Client: The surface this antibody Fv covers is a mostly helical patch of a Xenopus laevis DUF5580 domain-containing protein, mixing hydrophobic and charged side chains.

The target is: MCQPQRNIRPASEPVLHHSKQSSSIDQETWIDRFKKLENALQLCQIENSGMVEKEKAKCLIHNYNLIYNLSISPVKITEALQKFSSGQNAQLDPILLYLKEL

The starting Fv is: VH: QVQLVQSGAEVKKPGASVKVSCKASGYTYGYDLITWVRQAPGQGLEWMGWIFLNTDLTNYAQRLQGRVTMTTDTSTSTAYMELRSLRSDDTAVYYCARRPASYSSRSRGYPEPWGQGTLVTVSS VL: DIQMTQSPSSLSASVGDRVTITCRASQSISDELNWYQQKPGKAPKLLISAASNLASGVPSRFSGSGSGTDFTLTISSLQPDDFATYYCQQGYSPPRTFGQGTKLEIK

A model of the two together, with the target as the first chain:
């Protein structure tokens, strides 16, 4: 069972200055960070079924949301897992599409 | 071979409501995302929002919030868009478009196909 | 909201010409850009997704490039069937805004 992220400490505080945060020239985008979640869930799918165990999906989505600063509402994550699950397994594709389209 | 067939043209008075239907055929089960886009005469395309087919999950453009409601009918694989308190500047062709719930890194789930469009004319 | 600005607003060209249309986003959208073709009285038709991926059934004379904020649609040898209005759309965040359009007319 995936544990929620606890006791994780930032490796270091960013040394970033104001200038890069006020412009559109930053190269790491929200989509680039979201792709990390996509890849993690794809790797966790059950035997290429397009399904992931629901509790594992829940842990991965919430952890990646925090670690990669995806700013996805926890309520929306819960809704996705409720709407796109069958029993103990979650459907990967509609969940990813929903979260990306928020 | 998904096809989207929309309801026919409508003429409305200001203050009325309109409900446009979008029936998906050739794919009767799934969680495809149905996007609504409108186009005023001589103007560009305006994104209105989306609903996942066969769910109550929606997202609306902020400027339409409070006036728009999107719903589905699971038994007929039909999405609906209702726009209330109509104004003359709501005159437009209203399109639905499908985004497959088959997400892959290659396709990114882009909209295809589009419905034929529904002209809604709001005049006094 | 992410603003999408197309250039030019209209363009006259002859069959066989190479045509380039640009689209600029008000912030980085990575490669999340789609191109559509629309003919009068018809629904838009998807040409390009994810900046450069040619949609099924679209002729190879169409190509797209770019990432970040600046994107281009290129028609390498214009055909009579290509006279239409072209729209870009960002797929990065809601609202999924469109550019204002580029009308391509026969010279």
């Amino acid at each position: 069972m995936c544990q929620p992220q606890r006791n994780i400490r930032p490796a270091s505080e960013p040394v970033l200055h104001h200038s890069k945060q006020s412009s559109s020239i930053d190269q790491e985008t929200w989509i680039d960070r979201f792709k990390k979640l996509e890849n993690a869930l794809q790797l966790c799918q059950i035997e290429n079924s397009g399904m992931v165990e629901k509790e594992k999906a829940k842990c991965l989505i919430h952890n990646y949301n925090l670690i990669y600063n995806l700013s996805i509402s926890p309520v929306k994550i819960t809704e996705a897992l409720q709407k796109f699950s069958s029993g103990q397994n979650a459907q990967l594709d509609p969940i990813l599409l929903y979260l990306k389209e928020l | 071979q998904v096809q989207l067939v929309q309801s026919g043209a409508e003429v409305k008075k200001p203050g009325a409501s309109v409900k446009v239907s979008c029936k998906a055929s050739g794919y009767t089960y799934g969680y495809d995302l149905i996007t609504w886009v409108r186009q005023a005469p001589g103007q560009g395309l305006e994104w209105m929002g989306w609903i996942f087919l066969n769910t109550d999950l929606t997202n609306y453009a902020q400027r339409l919030q409070g006036r728009v409601t999107m719903t589905t009918d699971t038994s007929t694989s039909t999405a609906y868009m209702e726009l209330r308190s109509l104004r003359s500047d709501d005159t437009a062709v209203y399109y639905c478009a499908r985004r497959p719930a088959s997400y892959s890194s290659r396709s990114r789930g882009y909209p295809e196909p589009w419905g034929q469009g529904t002209l809604v004319t709001v005049s006094s | 909201d992410i603003q999408m600005t197309q250039s030019p607003s209209s363009l006259s060209a002859s069959v066989g010409d190479r045509v380039t249309i640009t689209c600029r986003a008000s912030q980085s959208i990575s490669d999340e850009l789609n191109w559509y073709q629309q003919k009068p009285g018809k629904a838009p038709k998807l040409l390009i997704s994810a900046a450069s991926n040619l949609a099924s059934g679209v002729p190879s004379r169409f190509s797209g490039s770019g990432s970040g904020t600046d994107f281009t649609l290129t028609i390498s040898s214009l055909q009579p069937d290509d006279f239409a209005t072209y729209y870009c759309q960002q797929g990065y965040s809601p609202p999924r805004t469109f550019g204002q359009g580029t009308k391509l007319e026969i010279k």

How do they meet?

Consultant: Every structure and binding effect here is inferred by computation, not measured. Numbering runs sequentially along each chain, and residues without a VH or VL label are the target's.

VH Tyr31, VH Phe52 and VH Leu57 gather around Phe84, while VH Tyr103 lies against Leu96 and Leu97. VL Glu32 forms a salt bridge with Lys100, and both VH Arg99 and VL Arg96 pair with Glu101.

Client: What happens in the first round, with VH T55L + S102N?

Consultant: Predicted affinity is far lower. VH Thr55 originally rests on Phe84, and VH Ser102 grazes Asp93. The variant cannot be placed reliably, so there are no new contacts to interpret and neither mutation can be singled out. The start remains the parent sequence.

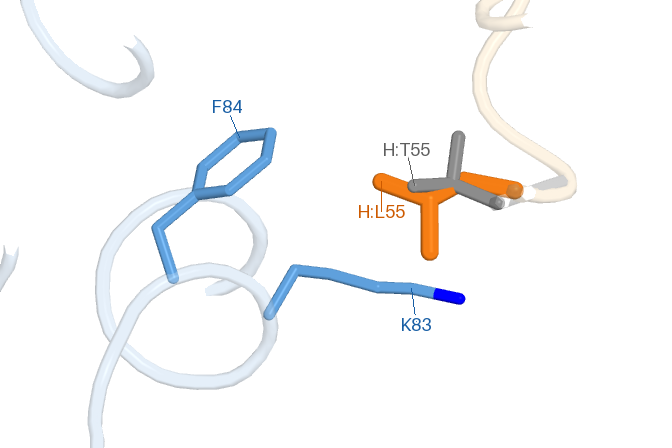
VH T55L beside Lys83 and Phe84, with the old side chain gray, the new one orange and target residues blue. Each close-up shows one of several predicted models, with close polar atoms joined by dashes; only those that persist from model to model count as bonds in the text.

Client: How about VH G30E + R99K?

Consultant: This ranks better and becomes the parent sequence. VH Glu30 just reaches Gln91, where glycine had no stable contact. VH Lys99 keeps the Glu101 salt bridge without arginine's close approach to the positive Lys100. Reduced repulsion may outweigh the loss of VH Trp50's hydrogen bond to the Glu101 backbone, though either mutation could be responsible.

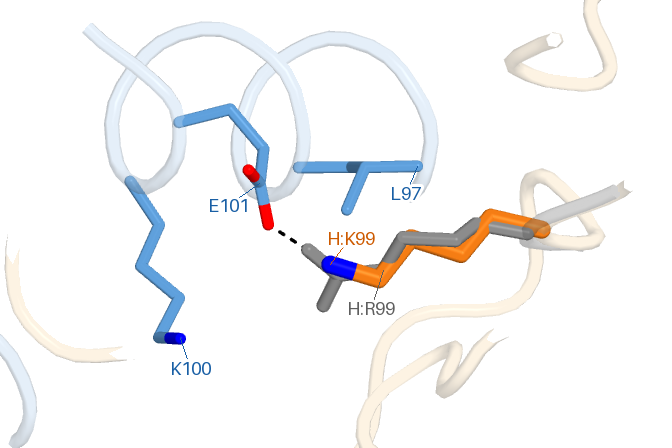
VH R99K with target Leu97, Lys100 and Glu101.

Client: What does VH S102L + E112I do?

Consultant: Predicted affinity is higher, and both mutations carry forward. VH Leu102 brushes Leu97 as well as Asp93, perhaps adding a little hydrophobic cover. VH position 112 has no lasting contact before or after. Elsewhere, VH Tyr31 gains a hydrogen bond to the Lys83 backbone and VH Ser104 one to Glu38, while VH Lys99 loses its salt bridge. The benefit may therefore be indirect.

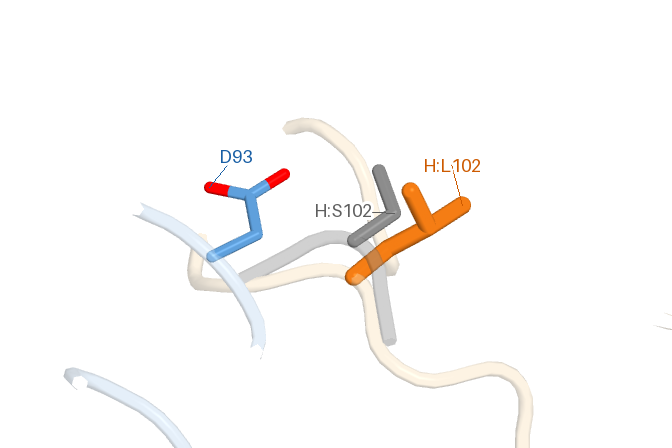
VH S102L near target Asp93.

Client: And VH N59M + K99Y?

Consultant: It is far inferior by the score. VH Met59 keeps asparagine's light touch on Glu101 but not on Leu102, and VH Tyr99 loses lysine's faint contacts with Leu97 and Glu101. The Fv shifts, gaining some contacts but separating VH Trp50 from Tyr98 and VH Tyr103 from Glu38. Bulkier, uncharged side chains may fit poorly around the acidic Glu101.

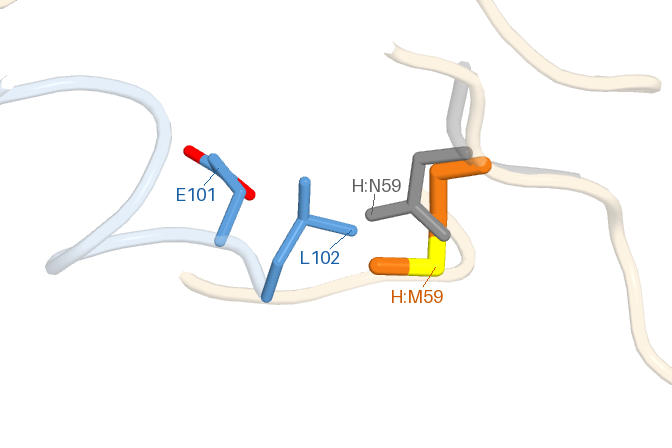
VH N59M near Glu101 and Leu102, with the old binder overlaid on the new pose.

Client: What comes of VL E32G + Y92W?

Consultant: The pair ranks far worse. Glycine gives up both VL Glu32's salt bridge to Lys100 and its packing against Ile31. VL Trp92 settles on Trp30, where tyrosine only skimmed Trp30 and Ile31, and the binder moves. Losing the charge pair is a plausible cause, but this round does not isolate it.

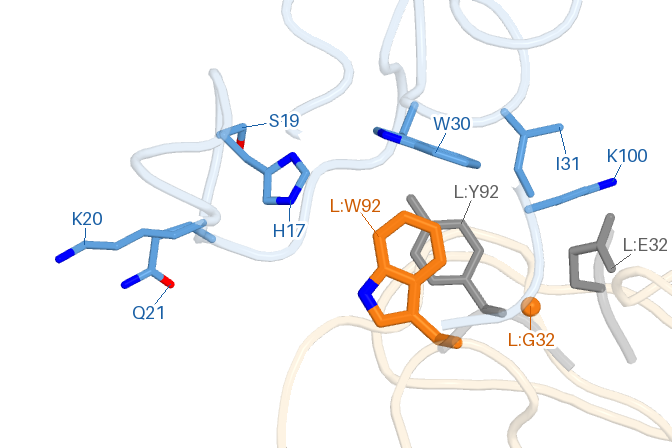
VL E32G + Y92W with target residues including Trp30, Ile31 and Lys100.

Client: How does VH T58G + VL Y92R fare?

Consultant: Predicted affinity is much lower. VL Arg92 leans on Trp30 more than tyrosine did, but brings its positive charge near Arg33. VH Gly58 grazes Lys76 and Tyr98, whereas threonine had no regular partner. The binder repositions, and despite new polar contacts, VH Tyr31 loses its Lys83 hydrogen bond and Gln91 packing. Charge repulsion or a looser backbone could each contribute.

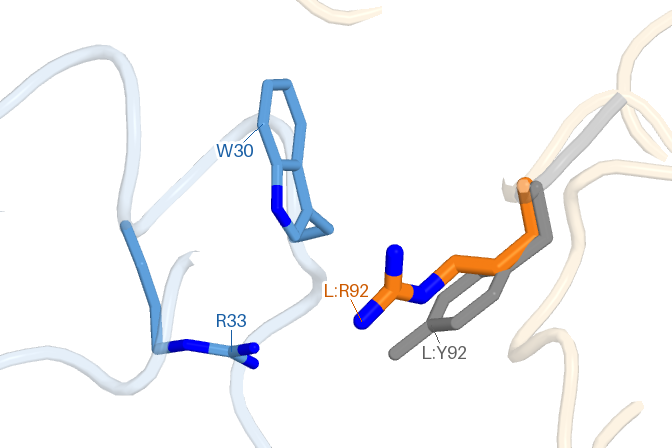
VL Y92R near Trp30 and Arg33, with the old binder overlaid on the new pose.

Client: What about VH K99R + S105R?

Consultant: The ranking is essentially unchanged, so the parent sequence stays. VH Arg99 keeps a slight contact with Leu97 and drops the one with Glu101, while VH position 105 remains unengaged. Restoring arginine carries no evident cost here, which cautions against crediting lysine alone for the earlier gain.

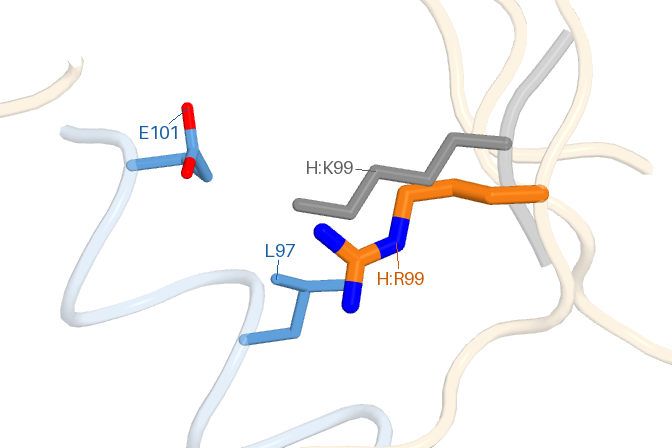
VH K99R with target Leu97 and Glu101.

Client: And VH N54G + Y110L?

Consultant: They are about level by the score and are not kept. Neither position engages the target steadily with either residue, which probably explains the tolerance.

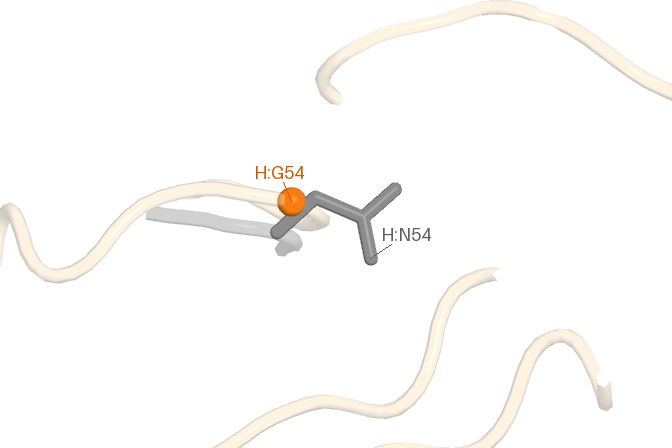
VH N54G, with no target residue close enough to draw.

Client: What follows from VH L53H + S104G?

Consultant: This design is superior by the score and becomes the parent sequence. VH position 53 stays off the target. VH Gly104 gives up serine's hydrogen bond to Glu38 and merely brushes it, while the VL Gly91 backbone gains a hydrogen bond to Lys100. Glycine might let the loop settle differently, but the local contacts do not explain the gain.

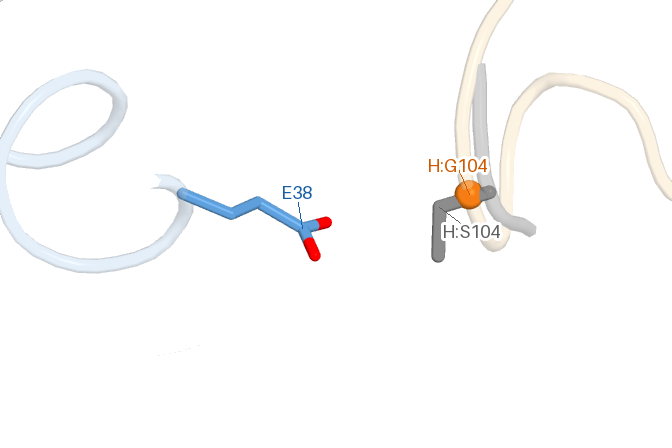
VH S104G beside target Glu38.

Client: How does VH Y31K + VL P94L turn out?

Consultant: It ranks far worse, and no dependable binding arrangement emerges. In the parent sequence, VH Tyr31 lies against Phe84, Gln91 and Pro94 and hydrogen-bonds to the Lys83 backbone, while VL Pro94 rests on Leu102. Lysine would be a poor substitute for that broad ring, and leucine would remove proline's backbone constraint. Either might unsettle the interface.

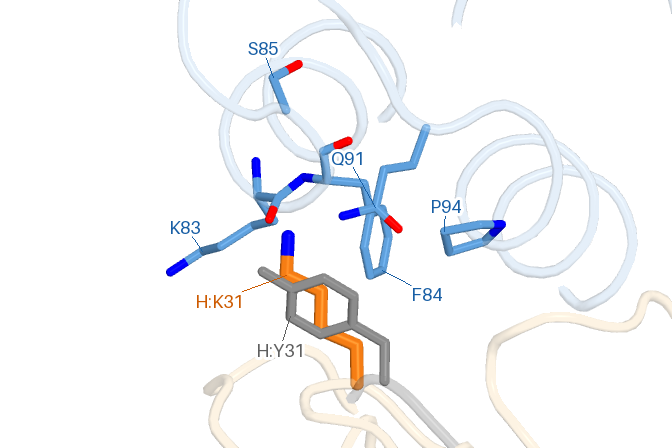
VH Y31K overlaid on the earlier design's pose, near Lys83, Phe84, Gln91 and Pro94.

Client: What about VH E30D + VL Y92M?

Consultant: Predicted affinity is similar, and the parent sequence stands. The shorter VH Asp30 loses a marginal Gln91 contact, and VL Met92 covers Ile31 as tyrosine did, suggesting that a ring is optional there. Hydrogen bonds appear elsewhere, but VH Tyr31 loses its packing on target Pro94.

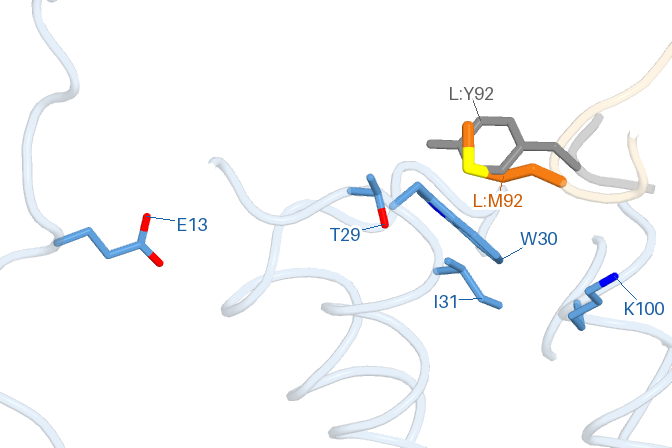
VL Y92M with target residues including Thr29, Trp30 and Ile31.

Client: And VL S28T + S30G?

Consultant: That ranks about equally and is not carried forward. VL Thr28 picks up Ser22, while VL Gly30 loses serine's contact with Thr29. VL Tyr92 adds hydrogen bonds to Lys20 and Ser22, and VH Leu57 leaves Glu79. These exchanges seem to cancel or matter little.

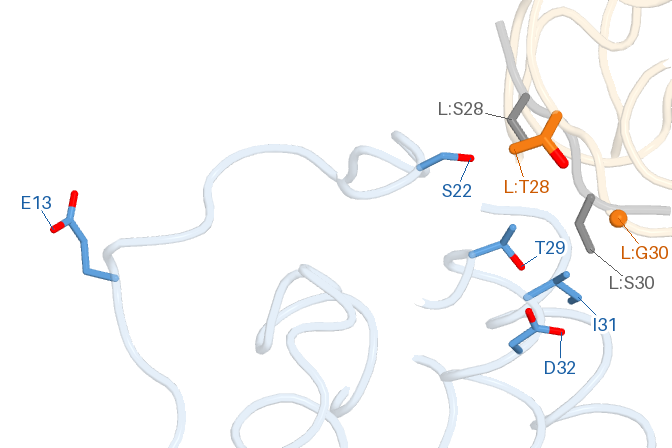
VL S28T + S30G with target residues including Ser22, Thr29 and Ile31.

Client: What is the effect of VH Y110L + VL R96Y?

Consultant: Predicted affinity is lower. VL Tyr96 still packs against Glu101 and hydrogen-bonds to its side chain and backbone, but arginine's salt bridge is gone. VH Y110L remains out of contact and was tolerated in an earlier pair. The lost charge is thus the likelier cause, apparently outweighing any relief of repulsion from Lys100.

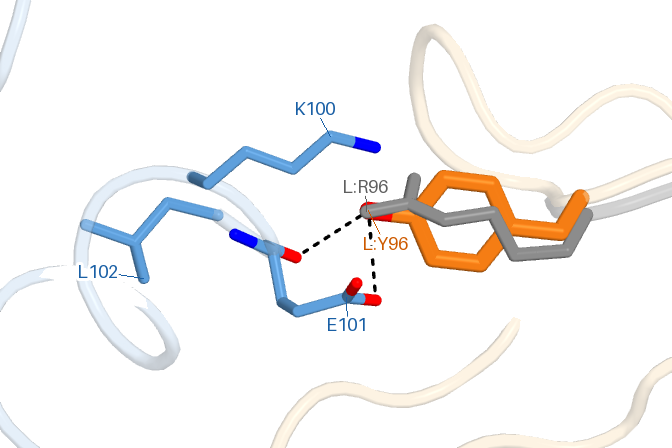
VL R96Y with target Lys100, Glu101 and Leu102.

Client: Where does VH F52M + L102S land?

Consultant: It ranks much worse. VH Met52 keeps phenylalanine's partners, Phe84, Leu97 and Tyr98, and adds Pro94, while VH Ser102 loses leucine's slight contact with Leu97. The Fv shifts, costing VH Tyr31 its Lys83 hydrogen bond and VH Tyr103 its packing against Asp93 and Leu96. A flexible chain may brace this patch less well than a rigid ring, though the return to serine could also contribute.

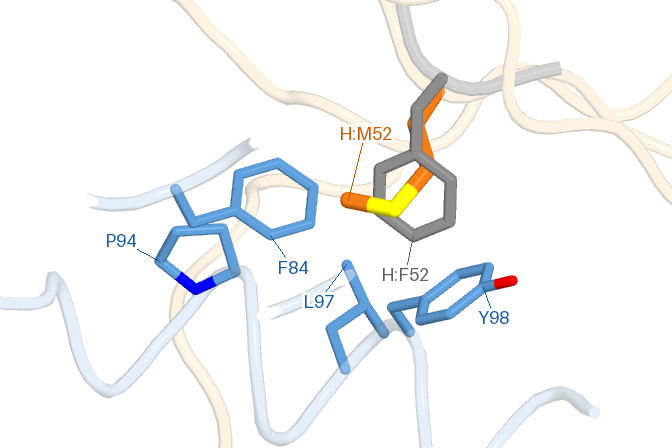
VH F52M with target Phe84, Pro94, Leu97 and Tyr98.

Client: And VL N53Y + R96Y?

Consultant: By the score, this is far inferior. VL Tyr96 again contacts and hydrogen-bonds to Glu101 without a salt bridge, and now also lacks the backbone hydrogen bond. VL position 53 makes no stable contact either way, so its share in the larger drop is unclear. Both rounds with VL R96Y suggest that Glu101 prefers a positive partner here.

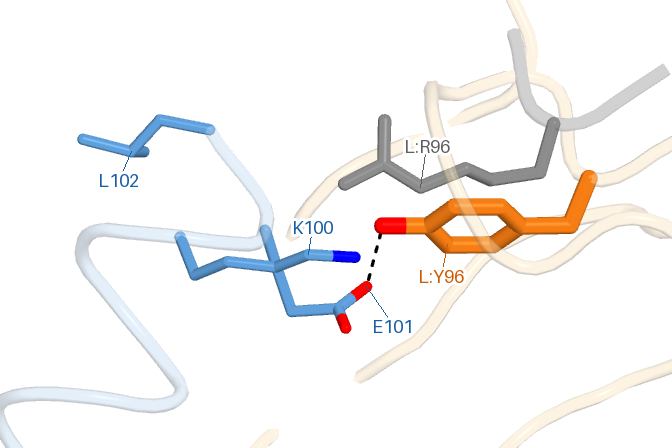
VL R96Y beside target Lys100, Glu101 and Leu102.

Client: Which design is best overall?

Consultant: The one carrying VH G30E + L53H + R99K + S102L + S104G + E112I, with VL unchanged. It ranks far better than the start, and its interface is predicted with confidence.

Its sequence is: VH: QVQLVQSGAEVKKPGASVKVSCKASGYTYEYDLITWVRQAPGQGLEWMGWIFHNTDLTNYAQRLQGRVTMTTDTSTSTAYMELRSLRSDDTAVYYCARKPALYGSRSRGYPIPWGQGTLVTVSS VL: DIQMTQSPSSLSASVGDRVTITCRASQSISDELNWYQQKPGKAPKLLISAASNLASGVPSRFSGSGSGTDFTLTISSLQPDDFATYYCQQGYSPPRTFGQGTKLEIK

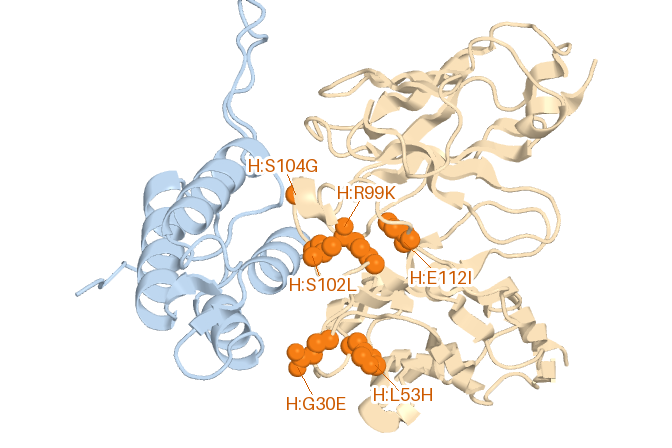
The whole final complex, with the target pale blue, the binder pale orange and side chains that differ from the start as orange spheres.

Client: What does this target want from a binder?

Consultant: The predictions favor aromatic rings at VH positions 31, 50, 52 and 103, which join VH Leu57 in covering the patch around Phe84, Leu97 and Tyr98. They also favor complementary charges, with VL Glu32 facing Lys100 and VL Arg96 facing Glu101. Lysine or arginine suits VH position 99, and tyrosine or methionine suits VL position 92. The gains come with mutations around this core that leave those rings and VL charges in place.

They argue against replacing the rings at VH positions 31 and 52, removing either VL salt bridge, putting tyrosine at VH position 99, or placing a positive charge near Arg33. Because every round pairs two mutations, these preferences for individual positions remain inferences.